An arginine sits on a strand of the target, a DUF2147 domain-containing protein from Sphingomonadaceae, offering both a positive charge and a long stem to pack against. Around it are hydrophobic strand and loop residues, with acidic helical residues at another part of the site. The binder is a 113-residue nanobody. Every structure and binding outcome here comes from computation, with no experimental measurement behind it.

Target sequence: MAMGRLWAALALLATAANVPVPQPEGRQPQGLWLGPHNNVAVRTGPCGDRLCGWIVWADREAQADARDGGTARLVGTELLEDYRAEGKGQWRGTVFVPDLGRRFSSQISQLSPGQLRVKGCILGGLICKSQLWTRIERLPGQS

Starting binder: EVQLVESGGGVVQPGGSLRLSCVASRIIVSLSFMAWYRQTPGNQRDWLATIFSDDDIKYADSVKGRFTVSRDNAKNTVYLQMNSLRPEDTALYYCRDKFWSYWGQGTLVTVSS

Modelled complex:
């Protein structure tokens, strides 16, 4: 049955994209990341002196969930907004959750060069959920 | 372990009404985002409505005006009031917690003469 889809409940009609992903540079968690349910890929990078992230691929189910939440075009949507460094390997910002049409406070922890922990919270940090995102080199469905 | 238990399904004639209930355990429905879906054989689940912790409610266009979601916080229960039922509303109806991504087991609604 469908699993933890709140963050990754971003089903998309995918046109397969055969685009190699640039290698990450430095300490900032730049690169291409796959969500824990393999249904959304996010490209992270600088936005001024901040860290941001945009959806570059999503499967059909993720796109349908996003449309239900009011996001008509999921690919290109800014998912990770305006994160500021908050210590070693830590960033704080805002995550947009398309299937809810809502924004939540968030933290990103870089656990390794290939793993991010993305944490989203509601009610002023009282209730939180974390996901592990994995660095990828190619979008899903590329040959 | 979180459980969502739907009830209130049954057989009803076209034009009739039913009220579905979803009782939750080990989560607090008023602090989450609770949703109703339905599914017919061979198809993906269709989203119907979501009630948010701030009492905002969103409906799918296909049911707006006929279906109403409400929440009873004291009973930790979410309801789906279905009016003016049609044969195409025949489906298995599911409750979902959209924050933690838990599904109920479903309750069957059959609309037939």
């Amino acid at each position: 049955m469908a699993m933890g889809r709140l963050w990754a409940a971003l089903a998309l009609l995918a046109t397969a994209a055969n685009v190699p992903v640039p290698q990450p540079e430095g300490r900032q968690p730049q690169g291409l990341w796959l969500g824990p349910h393999n249904n959304v890929a996010v490209r992270t990078g600088p936005c001024g002196d901040r860290l941001c992230g945009w959806i570059v691929w999503a499967d059909r189910e993720a796109q349908a969930d996003a449309r239900d939440g009011g996001t008509a075009r999921l690919v290109g949507t800014e998912l990770l907004e305006d994160y500021r460094a908050e210590g070693k390997g830590q960033w704080r910002g805002t995550v947009f959750v398309p299937d809810l049409g809502r924004r939540f406070s968030s933290q990103i922890s870089q656990l390794s060069p290939g793993q991010l922990r993305v944490k989203g919270c509601i009610l002023g940090g009282l209730i939180c959920k974390s996901q592990l995102w994995t660095r990828i080199e190619r979008l899903p469905g590329q040959s | 372990e979180v459980q969502l238990v739907e009830s209130g399904g049954g057989v009803v004639q076209p034009g009739g009404s039913l009220r579905l209930s979803c009782v939750a355990s080990r989560i607090i429905v008023s602090l989450s985002f609770m949703a109703w879906y339905r599914q017919t054989p061979g198809n993906q689940r269709d989203w119907l409505a979501t009630i948010f912790s701030d009492d905002d409610i969103k409906y799918a266009d296909s049911v707006k005006g006929r279906f109403t979601v409400s929440r009873d916080n004291a009973k930790n229960t979410v309801y789906l009031q279905m009016n003016s039922l049609r044969p195409e509303d025949t489906a298995l109806y599911y409750c979902r917690d959209k924050f933690w991504s838990y599904w109920g087991q479903g309750t069957l609604v059959t609309v037939s003469s």

Numbering runs sequentially along each chain, not by an antibody scheme. Each trial makes substitutions in the template, the best design so far, and is compared with it.

## Trial 1

Do F33Y and R96Q compromise recognition of the target? Yes, predicted recognition worsens, and the template stays. The binder's Phe33, in CDR1, rests against the target's Leu100, Phe104 and Ile122, while its Arg96, in CDR3, lies near the like charge of target Arg5. Tyrosine adds a hydroxyl in hydrophobic surroundings, and glutamine removes the charge. The variant cannot be placed reliably on the target, so neither change can be singled out.

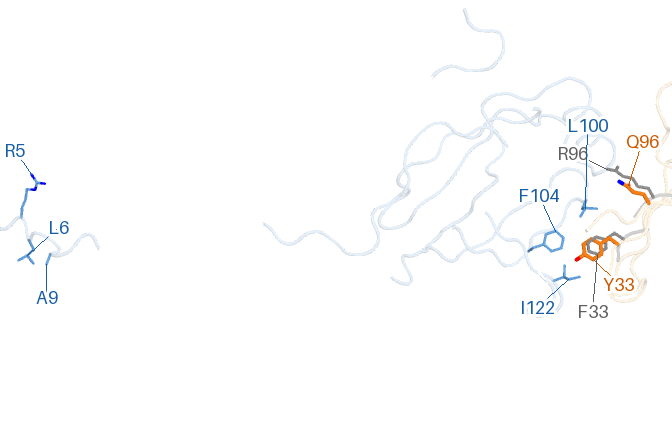
F33Y and R96Q are shown with target Arg5, Leu100, Phe104 and Ile122, with old side chains gray, new ones orange and target residues blue. In every panel, a dashed line is a polar contact in that particular model; the description keeps to bonds found in a majority of the models.

## Trial 2

Can I order R96P with K98R without worrying about losing binding? No, binding is expected to drop, so both are discarded. In CDR3, Lys98 hydrogen-bonds to the backbone of target Asp99 and leans on target Leu100. Arginine's broader tip may fit poorly there, and proline at 96 could distort the base of the binder's loop. With no dependable model of the complex, both ideas remain guesses.

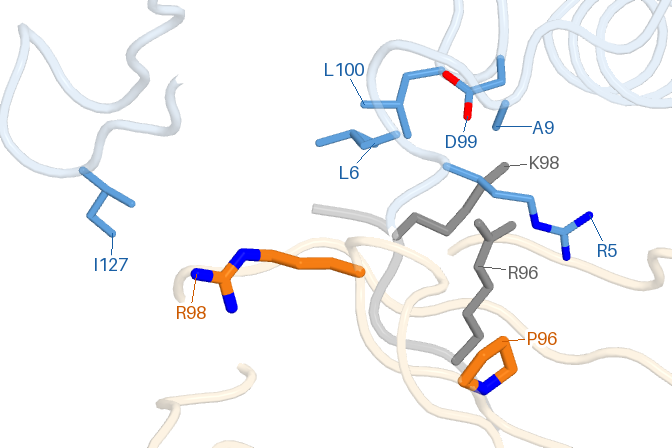
R96P and K98R are overlaid on the template's pose near target Arg5, Asp99 and Leu100.

## Trial 3

Should I prioritize L31I with D54H when choosing which binders to make? There is no particular reason to; predicted binding is about the same, and the template is retained. In CDR1, Ile31 keeps leucine's contact with target Leu123 and adds Ile127. In CDR2, His54 gives up aspartate's salt bridge to target Arg102. The binder's Phe33 also loses Ile122, and its Phe52 loses Leu100. Gains and losses may cancel, or these contacts may individually matter little.

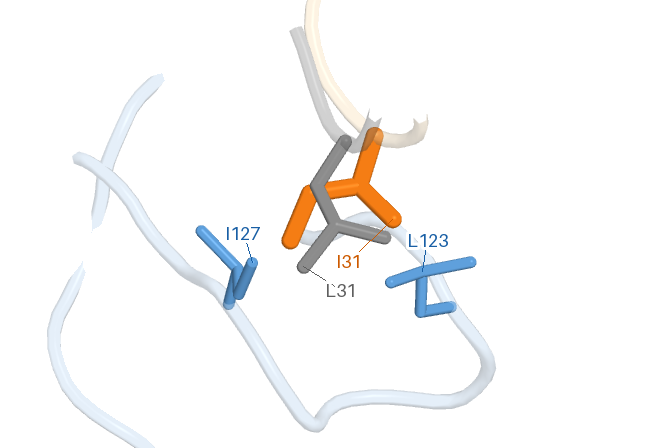
L31I is shown beside target Leu123 and Ile127.

## Trial 4

How would you characterise the impact of F33Q and S101D on the bound state? It is predicted to be destabilised, and neither is kept. Glutamine replaces the binder's ring with a polar amide facing three hydrophobic target residues. Ser101, in CDR3, only grazes target Met3 and Gly4, and aspartate adds a charge there. Losing the ring is a plausible cause, but no clear binding arrangement emerges to check this against.

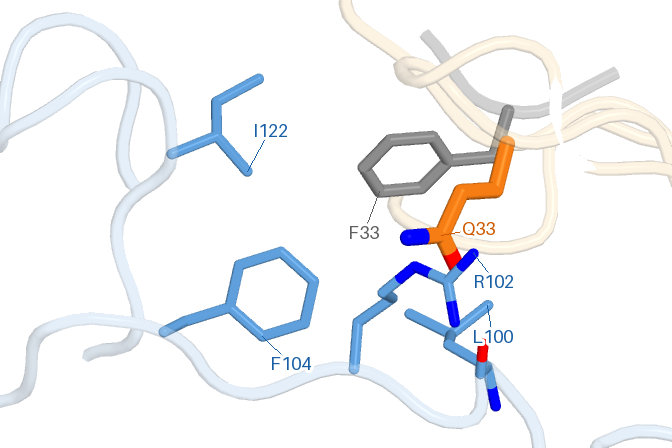
F33Q is shown with target Leu100, Arg102, Phe104 and Ile122.

## Trial 5

What happens to affinity when F52Y and F99W are introduced into the binder? Predicted affinity rises sharply, and this variant becomes the template. In CDR2, Tyr52 preserves phenylalanine's packing against target Leu100 and Arg102, and adds a hydrogen bond to the Leu100 backbone.

In CDR3, Phe99 touches target Ile122, Ile127 and Lys129. The larger Trp99 gives up Ile127 but reaches Phe104, Gly120 and Cys121, while keeping the backbone hydrogen bond to Lys129. Glycine has no side chain, which probably leaves room for the broad indole ring. Either substitution, or both, could account for the gain.

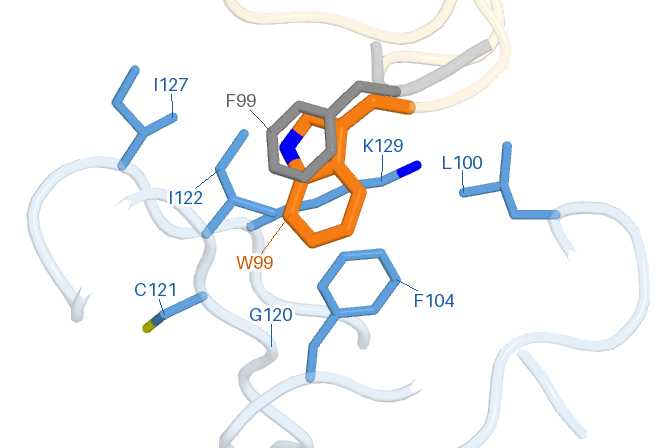
F99W is shown among target Phe104, Gly120, Cys121, Ile122, Ile127 and Lys129.

## Trial 6

What is the call on F33L with Y52F: keep, cut or indifferent? Cut; modelled binding is far worse. Leucine leaves binder position 33 hydrophobic but loses the flat ring, and Phe52 lacks the hydroxyl that bonds to the target backbone. The variant finds no convincing placement, so the cost cannot be divided between them.

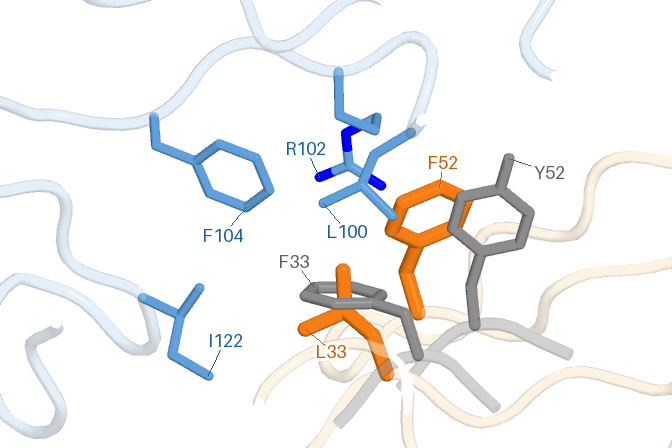
F33L and Y52F are shown with target Leu100, Arg102, Phe104 and Ile122.

## Trial 7

Do Y52F and W100D compromise recognition? Yes, predicted recognition suffers badly, and the template stands. Phe52 still lies against target Leu100 and Arg102, but without the hydrogen bond. The binder's Trp100, in CDR3, covers target Ile127 and Lys129, whereas Asp100 makes just a salt bridge to Lys129.

Elsewhere, the binder's Leu31 loses Leu123, its Asp56 loses the bridge to Arg102, and its Trp99 loses Phe104, although binder Lys58 gains a hydrogen bond to the target's Gly101 backbone. The new polar contacts apparently cannot make up for these losses.

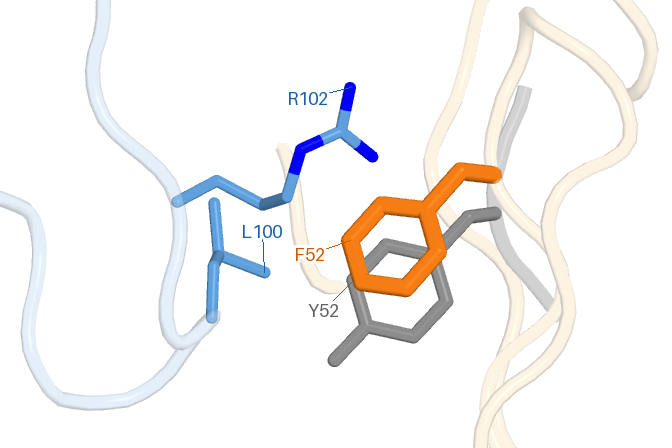
Y52F is shown against target Leu100 and Arg102.

## Trial 8

Can I order F33Y with D54Q and expect to keep binding? Yes, binding is expected to hold steady, though the template does not change. Tyr33 meets the same target residues as phenylalanine: Leu100, Phe104 and Ile122. Gln54 loses the salt bridge to target Arg102 and makes no lasting contact. As in trial 3, that bridge seems dispensable. Tyrosine's fit here also shifts suspicion in trial 1 toward R96Q, although the template differs.

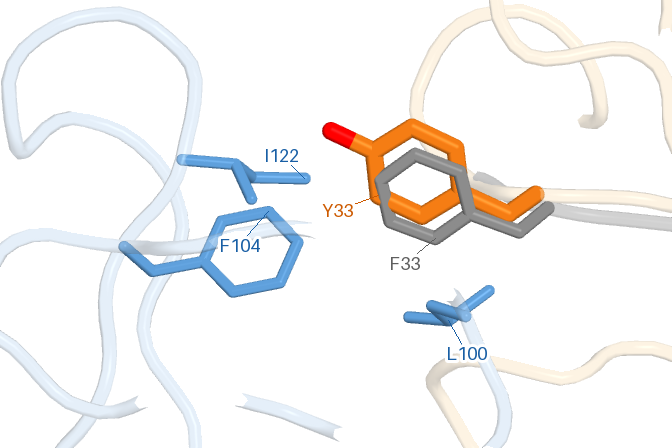
F33Y is shown with target Leu100, Phe104 and Ile122.

## Trial 9

Do D54E and W99F deserve priority? No, predicted binding falls steeply, and both are dropped. Glu54 keeps its charge but loses the bridge to target Arg102. Phe99 holds on to target Ile122 and Lys129, including the backbone hydrogen bond, but no longer reaches Phe104, Gly120 or Cys121. Since other variants lose the bridge from position 54 without apparent harm, the smaller ring is the likelier cause.

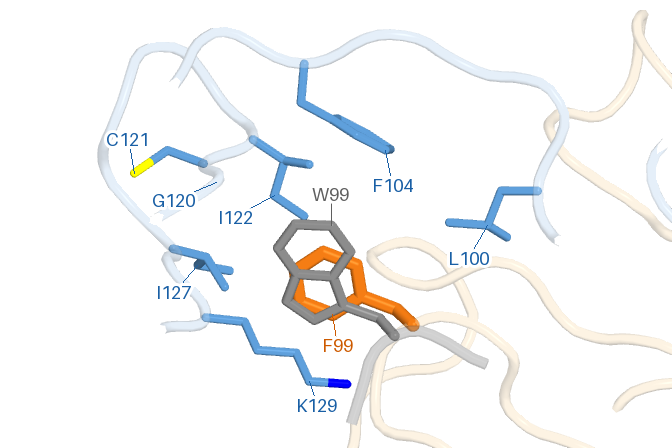
W99F is shown with target Phe104, Gly120, Cys121, Ile122 and Lys129.

## Trial 10

How do L31F and Y52R affect the bound state? It is strongly destabilised in the prediction, so the template stays. Leu31 touches target Leu123 and Ile127 in this template, and phenylalanine adds bulk there. Arg52 removes the binder's hydrogen-bonding ring and could bring a positive charge close to target Arg102. Repulsion is plausible, but the modelled complex is too uncertain to show it.

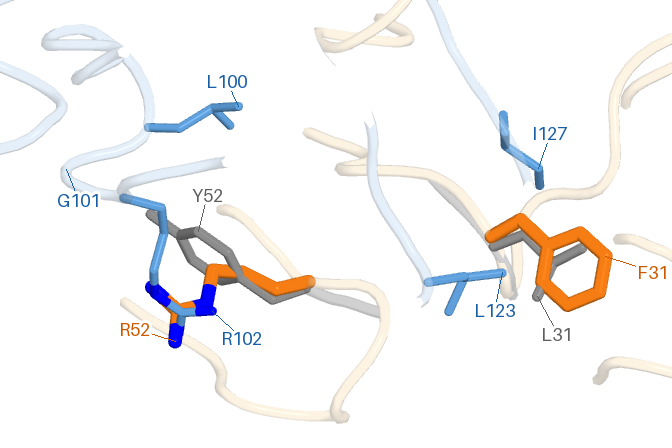
L31F and Y52R are superimposed on the template's pose near target Leu100, Arg102, Leu123 and Ile127.

## Trial 11

What happens to affinity with F33H and D56E? Computed affinity falls a long way, and neither is carried forward. In CDR2, Glu56 preserves aspartate's salt bridge to target Arg102. His33 still meets target Leu100 and Phe104 but loses Ile122. That contact also disappears in trial 3 without a net cost, so histidine's polarity may be the greater problem. An effect of the longer glutamate cannot be excluded.

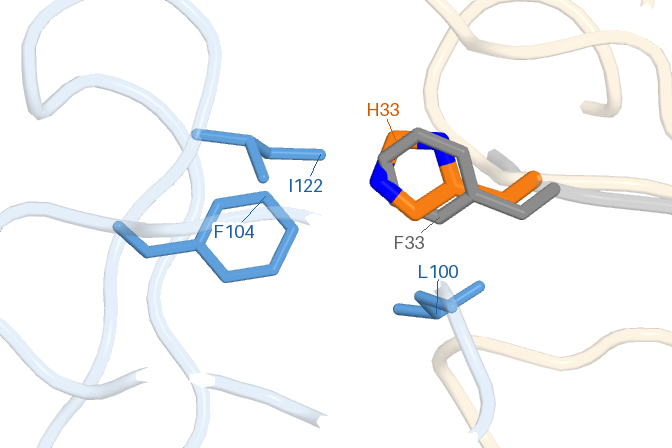
F33H is shown with target Leu100, Phe104 and Ile122.

## Trial 12

Keep, cut or indifferent on L31F with R96K? Indifferent; predicted binding is essentially flat, and the template is unchanged. Phe31 touches target Leu123 and Ile127, just as leucine does. In this template, the binder's Arg96 forms a salt bridge with Asp65 on a target helix, which Lys96 does not maintain. That bridge appears optional, and the tolerance of Phe31 points to Y52R as the likelier trouble in trial 10.

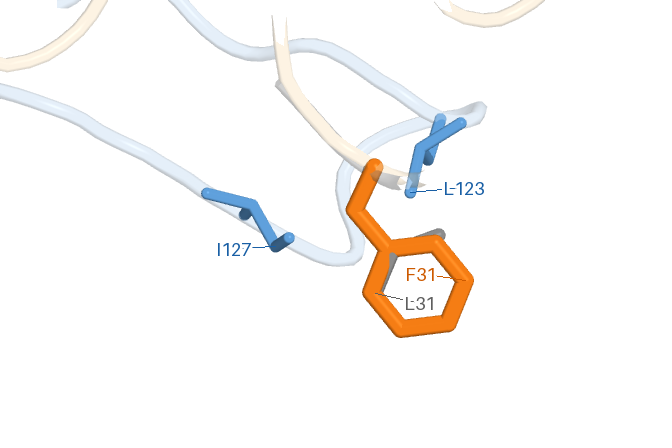
L31F is shown beside target Leu123 and Ile127.

## Trial 13

Is recognition compromised by W99F with W100Y? Yes, predicted recognition is much poorer, and the pair is rejected. Both CDR3 tryptophans become smaller rings, which would offer less surface to the target stretch from Gly120 to Lys129. No trustworthy complex is obtained. The result agrees with trial 9, but leaves open whether Tyr100 alone would be tolerated.

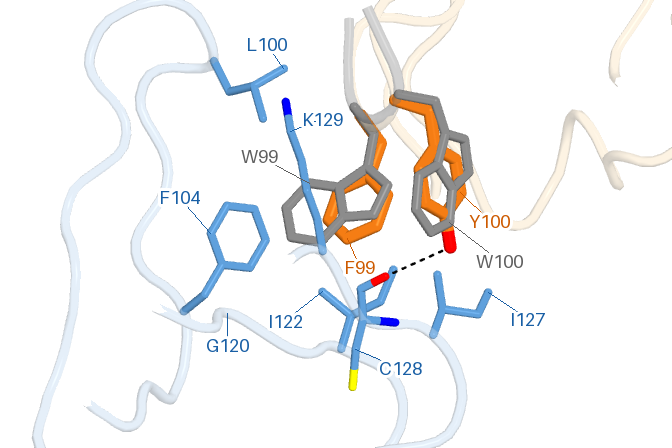
W99F and W100Y are shown with target Phe104, Gly120, Ile122, Ile127 and Lys129.

## Trial 14

Can I order L31K with S32T without sacrificing binding? Yes, binding is predicted to improve, and both enter the template. Lys31 keeps leucine's contact with target Leu123, presumably through its hydrocarbon stem, but loses Ile127 in this model. At neighbouring CDR1 position 32, neither serine nor threonine touches the target consistently. The contacts do not explain the gain.

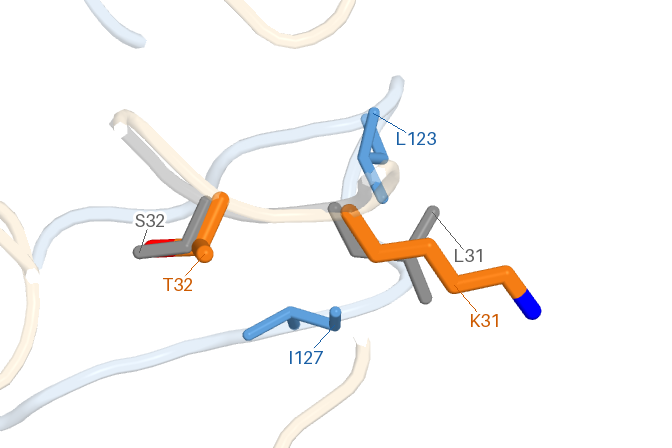
L31K and S32T are shown near target Leu123 and Ile127.

## Trial 15

Should F33S with Y52D be a priority? No, predicted binding is far weaker, and the template remains. The binder loses two rings that pack against target Leu100. Serine is too small to span the hydrophobic patch, and aspartate, though opposite in charge to target Arg102, offers little packing surface. These explanations are tentative, since the variant has no well-defined position on the target.

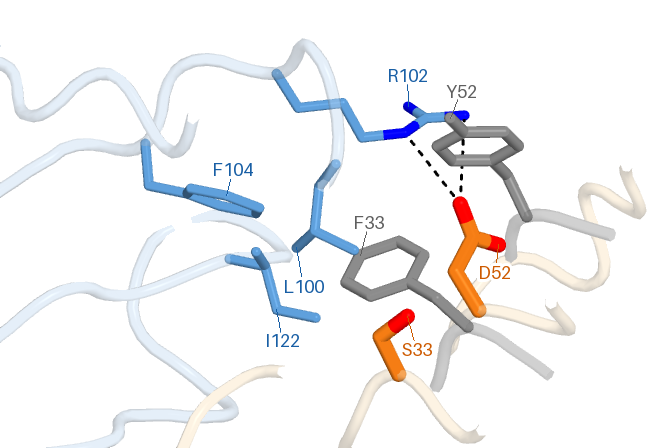
F33S and Y52D are shown with target Leu100, Arg102, Phe104 and Ile122.

## Trial 16

What do Y52K and D54E do to the bound state? They are predicted to destabilise it greatly, and are set aside. Lysine replaces the ring lying against target Leu100 and Arg102, while glutamate lengthens the acid that pairs with Arg102. The binder's placement is unresolved. Positive, negative and neutral replacements for Tyr52 all appear in much poorer variants, suggesting that its ring and hydroxyl together suit this spot, though none is tested alone.

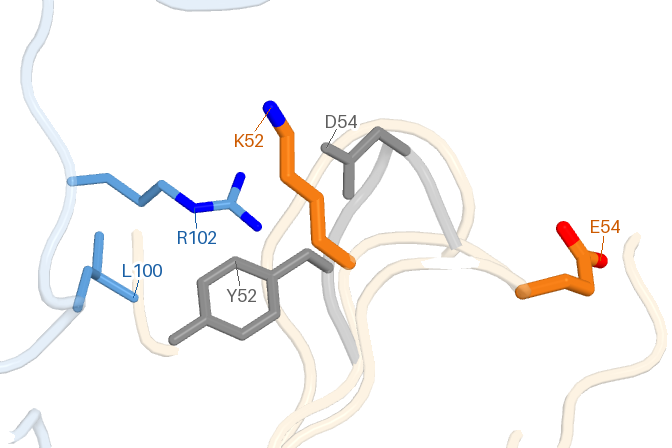
Y52K and D54E are laid over the template's pose beside target Leu100 and Arg102.

## Trial 17

How does affinity respond to S53T with D56V? Predicted affinity rises, and both are adopted. In CDR2, Ser53 only brushes target Leu123, whereas threonine, with its extra methyl group, packs against it. Val56 gives up the salt bridge to target Arg102 and scarcely reaches that residue. Better packing may outweigh the lost charge pair, but the substitutions are not tested separately.

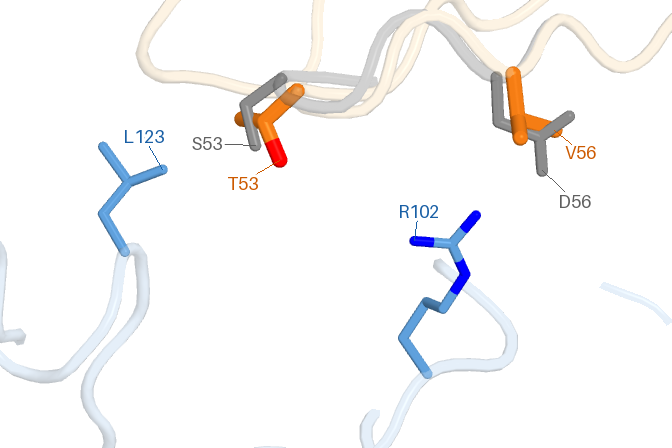
S53T and D56V are shown with target Arg102 and Leu123.

## What the target wants

The best design is the trial 17 variant, predicted to bind far better than the starting binder, with a confidently modelled interface. It carries L31K, S32T, F52Y, S53T, D56V and F99W.

Final binder: EVQLVESGGGVVQPGGSLRLSCVASRIIVSKTFMAWYRQTPGNQRDWLATIYTDDVIKYADSVKGRFTVSRDNAKNTVYLQMNSLRPEDTALYYCRDKWWSYWGQGTLVTVSS

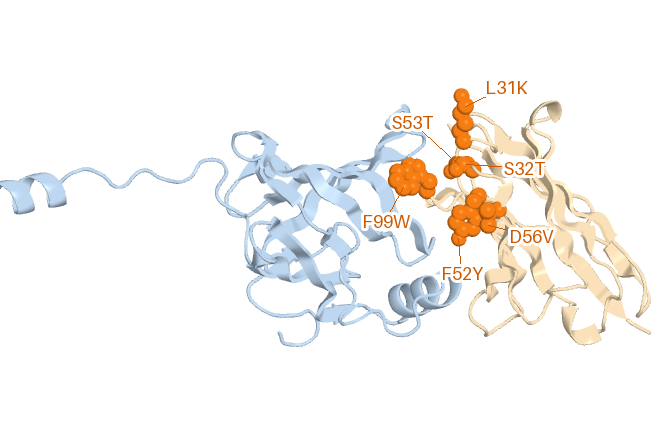
The final complex is shown with the target pale blue, the binder pale orange and the side chains that differ from the start as orange spheres.

The predictions favor an aromatic core on the binder. Position 33 suits phenylalanine or tyrosine against target Leu100, Phe104 and Ile122. Position 52 suits tyrosine, which packs against target Arg102 and bonds to the Leu100 backbone. Position 99 suits tryptophan, spanning target Phe104, Gly120, Ile122 and Lys129, with binder Trp100 covering Ile127 and Lys129. Binder Lys98 retains its bond to the target's Asp99 backbone.

The edges appear more forgiving. The best design sets binder Lys31 against target Leu123 and Ile127, and Thr53 against Leu123. The salt bridges from binder positions 54, 56 and 96 each seem expendable, although the final design retains the one from Asp54. Its framework adds untested contacts, from Arg45 to target Glu61 and from Trp47 to target Asp68.

Because every trial changes two residues, individual assignments remain inferences. Overall, the predictions argue against shrinking the CDR3 tryptophans, putting a small or strongly polar residue at 33, replacing Tyr52, or trading aromatic packing for a charge pair.